Q: What is the target, and where does the binder sit?

A: It is a DUF861 domain-containing protein from Rhodobacterales. The binder, a nanobody, sits across several strands and loops, mixing nonpolar and polar contacts. The structures and binding effects described here may be plausible, but all are computed and none is measured.

Q: These are the starting sequences, numbered sequentially rather than by an antibody scheme.

Target: MAARFFALDPHGPQGGIQPGSSIDIANVLSGTPNERSASFASLGARFDVGIFVSDAYEERIDDYPVFEVMVILDGHATAESDDGVVTALEPGRVYLLEPGWSGTWRQSEAVRKFTVVFQP

Binder: EVQLVESGGGLVQAGGSLRLSCAASGFTVSKHLMTWYRQAPGKEREWVAAIDSGGNTFYADSVKGRFTISRDNSKNTVYLQMNSLKPEDTAVYYCNVELKVVRGLFEQYWGQGTQVTVSS

Folding the sequences together gives this model.
Amino acid sequence: MAARFFALDPHGPQGGIQPGSSIDIANVLSGTPNERSASFASLGARFDVGIFVSDAYEERIDDYPVFEVMVILDGHATAESDDGVVTALEPGRVYLLEPGWSGTWRQSEAVRKFTVVFQP
Amino acid sequence: EVQLVESGGGLVQAGGSLRLSCAASGFTVSKHLMTWYRQAPGKEREWVAAIDSGGNTFYADSVKGRFTISRDNSKNTVYLQMNSLKPEDTAVYYCNVELKVVRGLFEQYWGQGTQVTVSS
């Protein structure tokens, strides 16, 4: 496979964004995420670069299993760690969620983001 | 071993119909997101339709109202009913499943594809 250098379209790859199942519904505290996503590139089950869209919802996270870099394109969210630290997520900013993090994810509106996911 | 085997492709006149089948083994189709893609010569693979574990169905705009995805859980098989076929629908059609490894990371499995050719 030839190596590529290309831009990530903020509205997804050709073929569009389709339903996904990354969010475990058992952990949803409120709302309906209606998760949609697409991958721009992946390396087996260890690495993915994609786009992810979800409607308003709240989620309990226990011991997050992966590294995730989030580039927020639209919408706002908050992440409140179990020790009380609140991080606001807003468009134009980049965030890293590390394995082991526990807390509550809250979205009062739809969010669209690029994601980079890595499982060491 | 996960396997997906597509069948039902062929040559059909514009306006005609075909039903594609995707027989699955090694996993239960009703527990996963099952997706049809297609690839025309010289083009990137394009998402077409999906059915999730809850039975919800999703379609690309180019096929809405003409294609119907369904499944028969007793046969572990997913179908794509294609009506009102157009020459633009000419492609190799692929069945796909994503088996979740961990949040945000999936192993993807593909069938070998079935050729659909729509003559004008």

How do they meet?

A: The binder's CDR3 loop reaches the target around Ser22, Ala45 and Pro65. The binder's Leu33, Tyr37, Trp47 and Phe58 meet the target loop bearing Gln18 and Pro19.

Q: The first design substitutes Arg103Phe and Phe106Leu in the binder's CDR3. Arg103 lies against target Ile23, Tyr64 and Pro65 and forms a salt bridge with Glu59; Phe106 grazes target Ser21, Ser22, Gly44 and Ala45. What happens?

A: The pair is expected to hurt, and no reliable complex emerges. Phenylalanine cannot make the salt bridge, a possible cause.

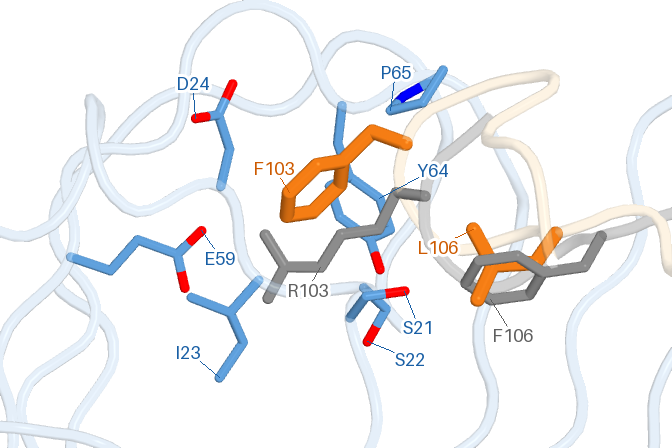
Arg103Phe and Phe106Leu near target Ser22, Glu59 and Tyr64, with old side chains gray, new ones orange and target residues blue. The close-ups each come from a single predicted structure, whose polar contacts are dashed; the discussion ignores those that don't recur across predictions.

Q: What about Lys100Arg with Arg103Gly? CDR3's Lys100 hydrogen-bonds to the backbone of target Ser21 and Ser22, while Arg103 holds target Glu59.

A: They are expected to reduce affinity, with the binder's placement uncertain. Glycine gives up both charge and packing, though either substitution could contribute.

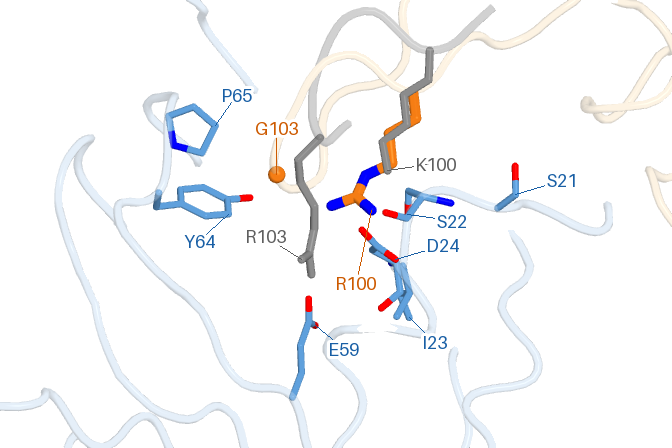
Lys100Arg and Arg103Gly near target Ser21, Ser22 and Glu59.

Q: And Val101Ala with Phe106Ile? CDR3's Val101 rests on target Ala45, which Phe106 brushes.

A: This design is also expected to hurt. Its contacts are unresolved, but two smaller side chains may leave Ala45 less covered.

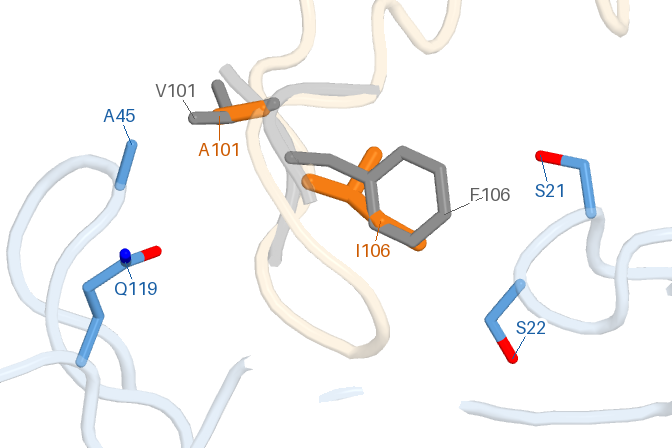
Val101Ala and Phe106Ile near target Ser22 and Ala45.

Q: Next come Ala50Trp and Gly104Asn. CDR2's Ala50 has no lasting contact, and CDR3's Gly104 skims target Ser22, Asp48 and Val117.

A: Together they are expected to reduce affinity. Without a dependable model, crowding by the large tryptophan is only a guess.

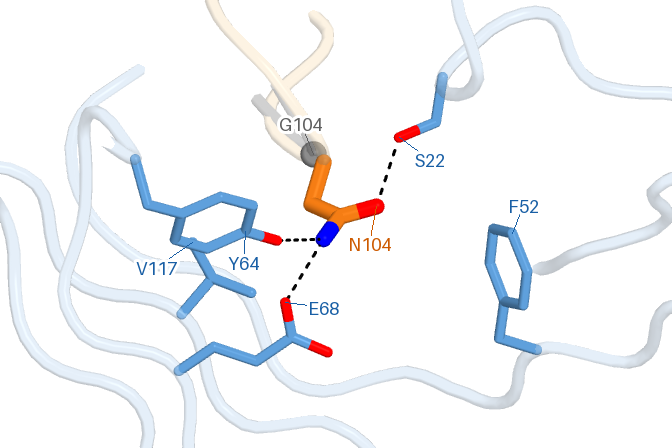
Gly104Asn near target Ser22, Phe52 and Glu68.

Q: How do Leu33Ile and Arg103Gln fare? CDR1's Leu33 leans on target Pro19, and Arg103 pairs with target Glu59.

A: They are expected to hurt, leaving no settled arrangement. Glutamine is polar but neutral, so the missing charge is one suspect.

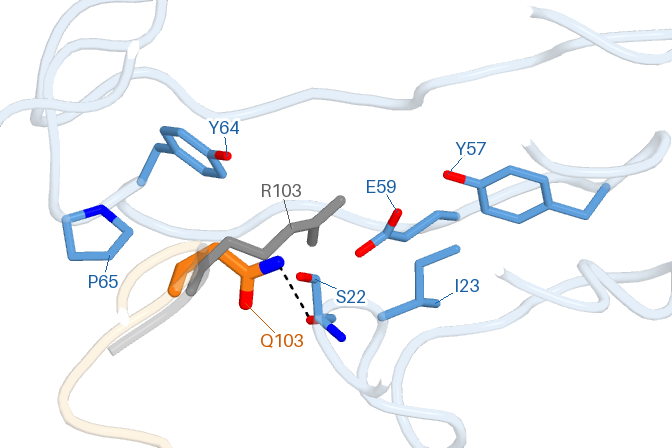
Arg103Gln near target Ile23, Glu59 and Tyr64.

Q: Suppose Lys100Arg is combined with Phe106Ile, both at positions beside target Ser21 and Ser22.

A: Affinity is expected to stay about the same, so the start remains the running best. Arg100 adds a hydrogen bond to the target's Ile23 backbone and a salt bridge with Asp24, while Ile106 contacts Ser22. Binder Glu98 and Gly104 also gain hydrogen bonds. However, binder Val102 loses target Val66, and binder Leu105 loses target Phe47 and Asp48, perhaps cancelling the gains.

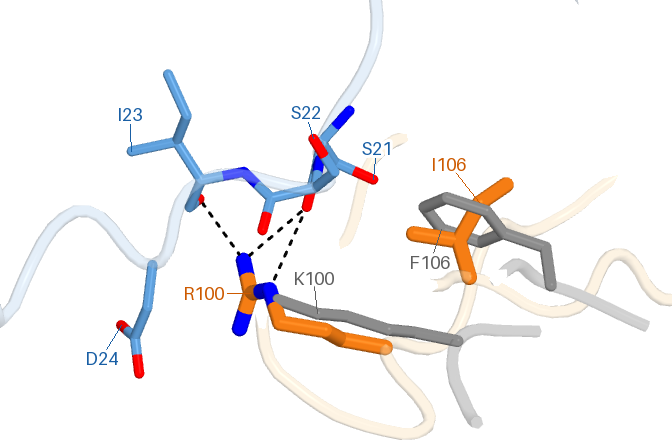
Lys100Arg and Phe106Ile near target Ser21, Ser22, Ile23 and Asp24.

Q: What does Arg103Met do alone, at the position touching target Ile23, Glu59, Tyr64 and Pro65?

A: It is expected to reduce affinity, and the binder finds no clear position. Methionine is long and flexible too, which suggests that nonpolar packing cannot replace arginine's charged tip.

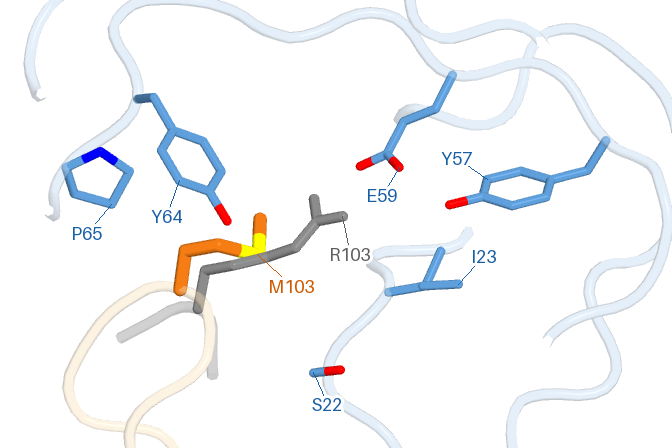
Arg103Met near target Glu59, Tyr64 and Pro65.

Q: Consider Gly104Arg with Glu107Thr. Gly104 lightly meets target Ser22, Asp48 and Val117, and CDR3's Glu107 brushes target Ala45.

A: The combination is expected to hurt. No trustworthy contacts explain it, though arginine may be too long for this spot.

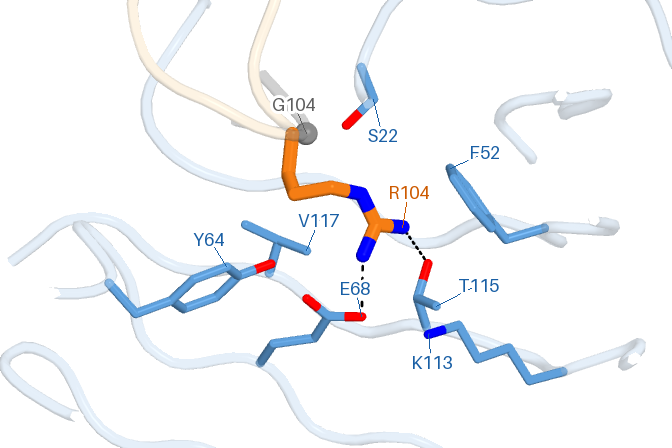
Gly104Arg near target Glu68, Lys113 and Val117.

Q: And Arg103Tyr with Glu107Asp, replacing the partner of target Glu59 and the light contact with target Ala45?

A: These are expected to reduce affinity, with the complex poorly defined. Tyrosine can hydrogen-bond but has no positive charge; the shorter aspartate may also matter.

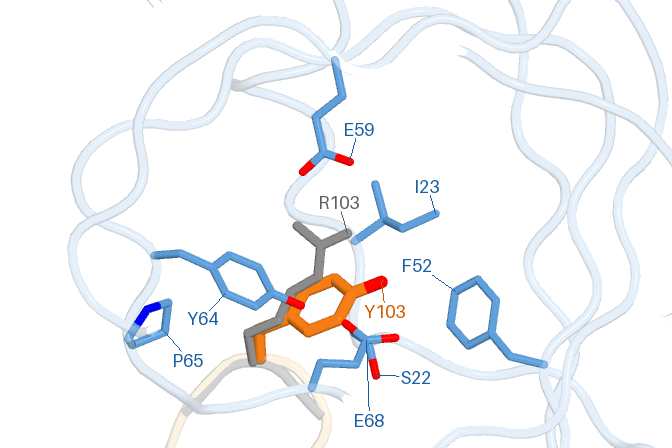
Arg103Tyr near target Phe52, Glu59 and Tyr64.

Q: Phe106Tyr adds a hydroxyl to the ring grazing target Ser21 and Ser22. What follows?

A: Even this small substitution is expected to hurt. No firm placement results, and the ring's faint contacts do not explain why.

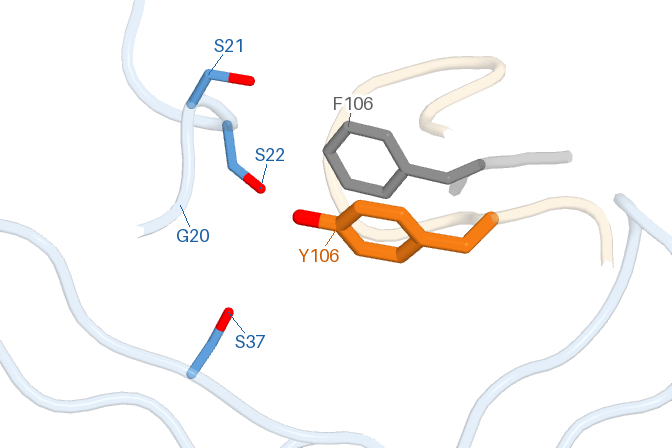
Phe106Tyr near target Gly20, Ser21 and Ser37.

Q: What of Val101Asn and Leu105Ile? Val101 touches target Ala45, and CDR3's Leu105 nestles among target Ala45, Arg46, Phe47, Asp48, Val117 and Gln119.

A: They are expected to reduce affinity, and the interface becomes uncertain. Asparagine makes a nonpolar contact polar, and isoleucine branches nearer the backbone; either could spoil the fit.

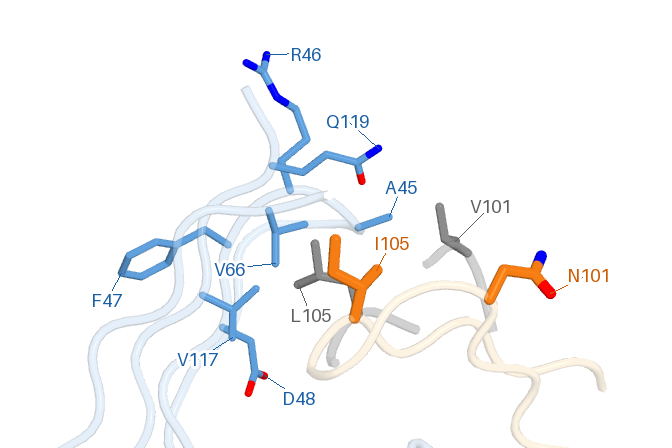
Val101Asn and Leu105Ile near target Ala45, Phe47 and Val117.

Q: How about Arg103Val with Phe106Leu, altering the salt bridge to target Glu59 and the ring near target Ser22?

A: This pairing is expected to hurt and yields no convincing complex. Valine lacks arginine's reach and charge, although its effect is not isolated.

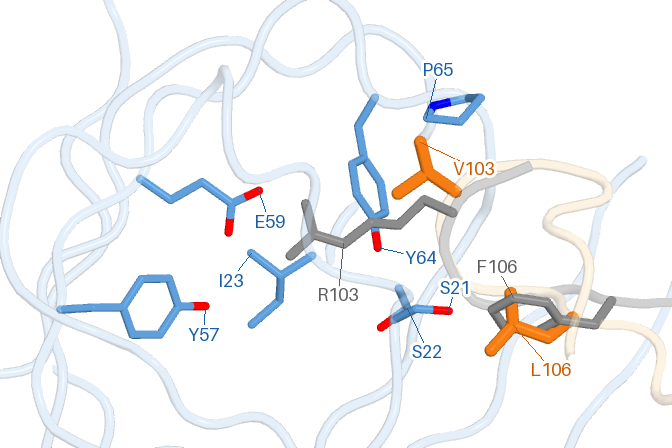
Arg103Val and Phe106Leu near target Ser22, Glu59 and Pro65.

Q: And Phe106Arg alone, where the ring skims target Ser21, Ser22, Gly44 and Ala45?

A: The substitution is expected to reduce affinity, leaving the binder's position in doubt. With the tyrosine result, it hints that this position prefers a wholly nonpolar side chain.

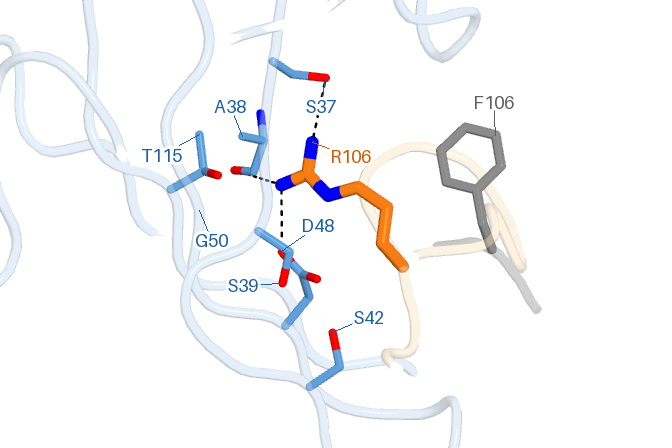
Phe106Arg near target Ser37, Ser39 and Asp48.

Q: Now take Val102Ala and Gly104His. CDR3's Val102 sits against target Pro65 and Val66, and Gly104 only skirts target Ser22, Asp48 and Val117.

A: This design is expected to enhance affinity greatly and becomes the running best. His104 hydrogen-bonds to target Ser22 and Glu68 and fits against Phe52 and Val117, while Ala102 makes only light contact. A ring with polar nitrogens plausibly suits this partly polar, partly nonpolar spot, though neither substitution appears alone.

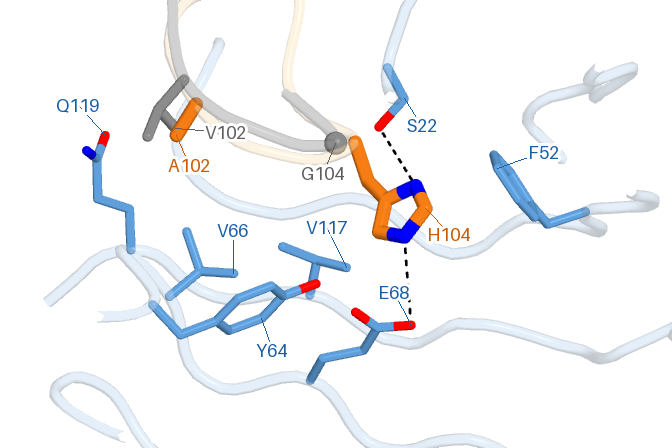
Val102Ala and Gly104His near target Ser22, Phe52, Val66 and Glu68.

Q: On that background, what does Gln108His do? CDR3's Gln108 has no lasting target contact.

A: It is expected to help and is carried forward. His108 makes no lasting contact either, so the interface does not explain the gain.

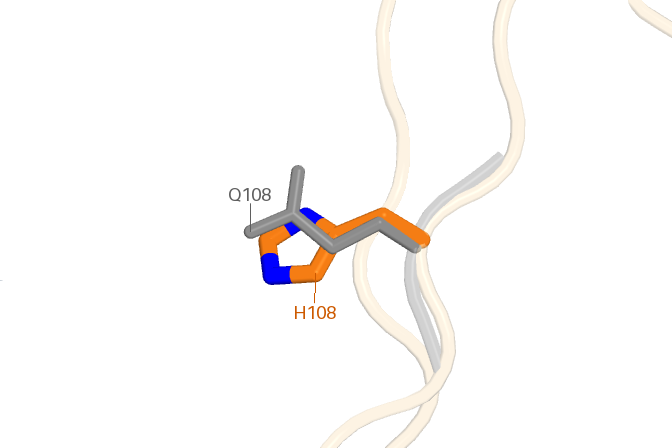
Gln108His, with no target residue close enough to draw.

Q: What about Ala102Gly with Arg103Lys? In the running best, Ala102 touches target Pro65, and Arg103 meets target Ser22, Ile23, Tyr64 and Glu59.

A: They are expected to hurt badly, with no reliable complex. Lysine keeps the charge, so arginine's reach and broad tip may matter too, or glycine may loosen the loop.

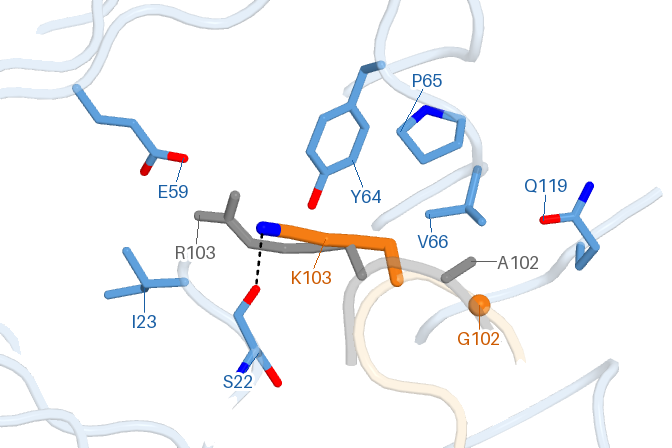
Ala102Gly and Arg103Lys near target Glu59, Tyr64 and Pro65.

Q: And Ala50Val with Glu98Arg? Ala50 has no steady partner, and CDR3's Glu98 just reaches target Ser21.

A: The pair is expected to enhance affinity and joins the running best. Val50 meets target Pro19, while Arg98 lies against target Gln18 and hydrogen-bonds to it. Binder Thr35 and Tyr37 also bond to Gln18, and binder Glu46 contacts target Gly15. A firmer hold on this loop may be the shared benefit.

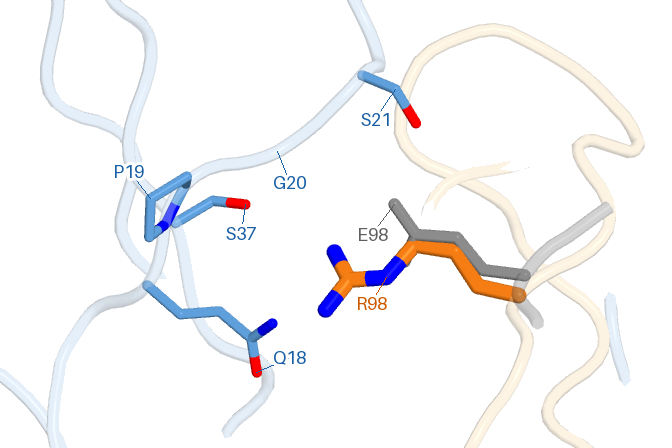
Glu98Arg near target Gln18, Pro19 and Ser21.

Q: What comes of Thr57Ile in CDR2 and Leu99Glu in CDR3, where neither old residue keeps a target contact?

A: They are expected to help, and both are kept. Neither new residue engages the target steadily, and binder Val50 loses target Pro19, so contacts leave the gain unexplained.

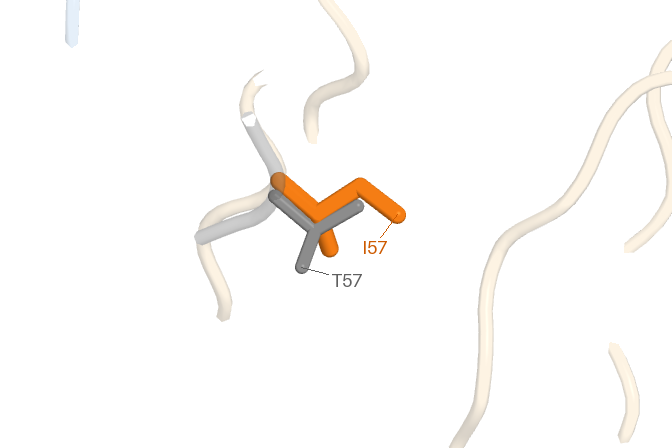
Thr57Ile, with no target residue close enough to draw.

Q: How do Leu33Asn and Glu107Ile fare? Leu33 now rests on target Gly20, and Glu107 touches target Ala45 and hydrogen-bonds to its backbone.

A: They are expected to reduce affinity sharply and are not kept. Asn33 hydrogen-bonds to target Ser21, and binder Arg98 to the target's Pro19 backbone. Ile107 still touches Ala45 but loses the hydrogen bond, and binder Thr35 lets go of target Gln18. Those losses, with leucine's packing gone, probably outweigh the new bonds.

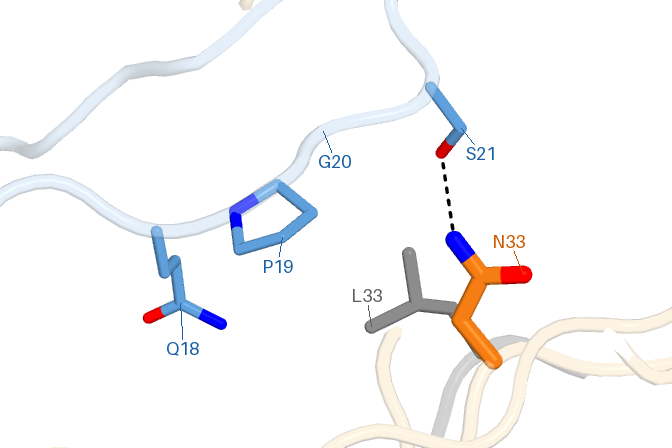
Leu33Asn near target Gln18, Gly20 and Ser21.

Q: Which design is best overall?

A: The one carrying Ala50Val, Thr57Ile, Glu98Arg, Leu99Glu, Val102Ala, Gly104His and Gln108His. It is expected to enhance affinity greatly over the start, and its interface is predicted with confidence.

Final binder: EVQLVESGGGLVQAGGSLRLSCAASGFTVSKHLMTWYRQAPGKEREWVAVIDSGGNIFYADSVKGRFTISRDNSKNTVYLQMNSLKPEDTAVYYCNVREKVARHLFEHYWGQGTQVTVSS

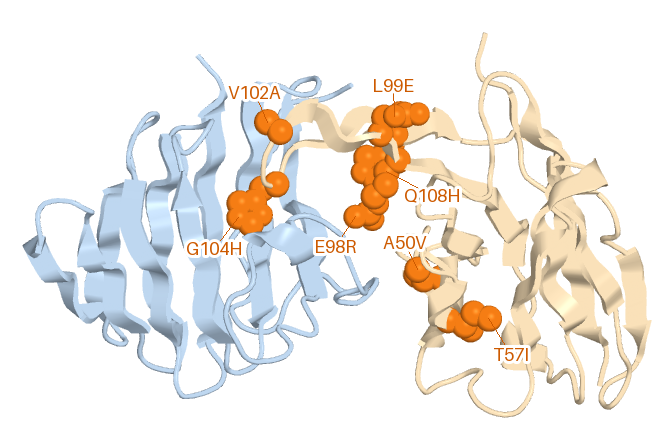
The final complex, with the target pale blue, the binder pale orange and side chains differing from the start as orange spheres.

Q: What does this target want from a binder?

A: The predictions favor a CDR3 with Arg103 paired to target Glu59, His104 reaching target Ser22, Phe52 and Glu68, and nonpolar Leu105 against target Phe47 and Val117. Supporting these are a positive side chain at 100 for the target's Ser21 and Ser22 backbone, and Val101 and Glu107 at target Ala45.

Along the target's Gly15 to Gly20 loop, they favor hydrogen bonds from binder Thr35, Tyr37 and Arg98 to Gln18, with packing from binder Leu33, Trp47 and Phe58.

They argue against replacing binder Arg103, putting tyrosine or arginine at 106, or trading established packing for extra polar bonds. Most substitutions come in pairs, so preferences at individual positions remain tentative.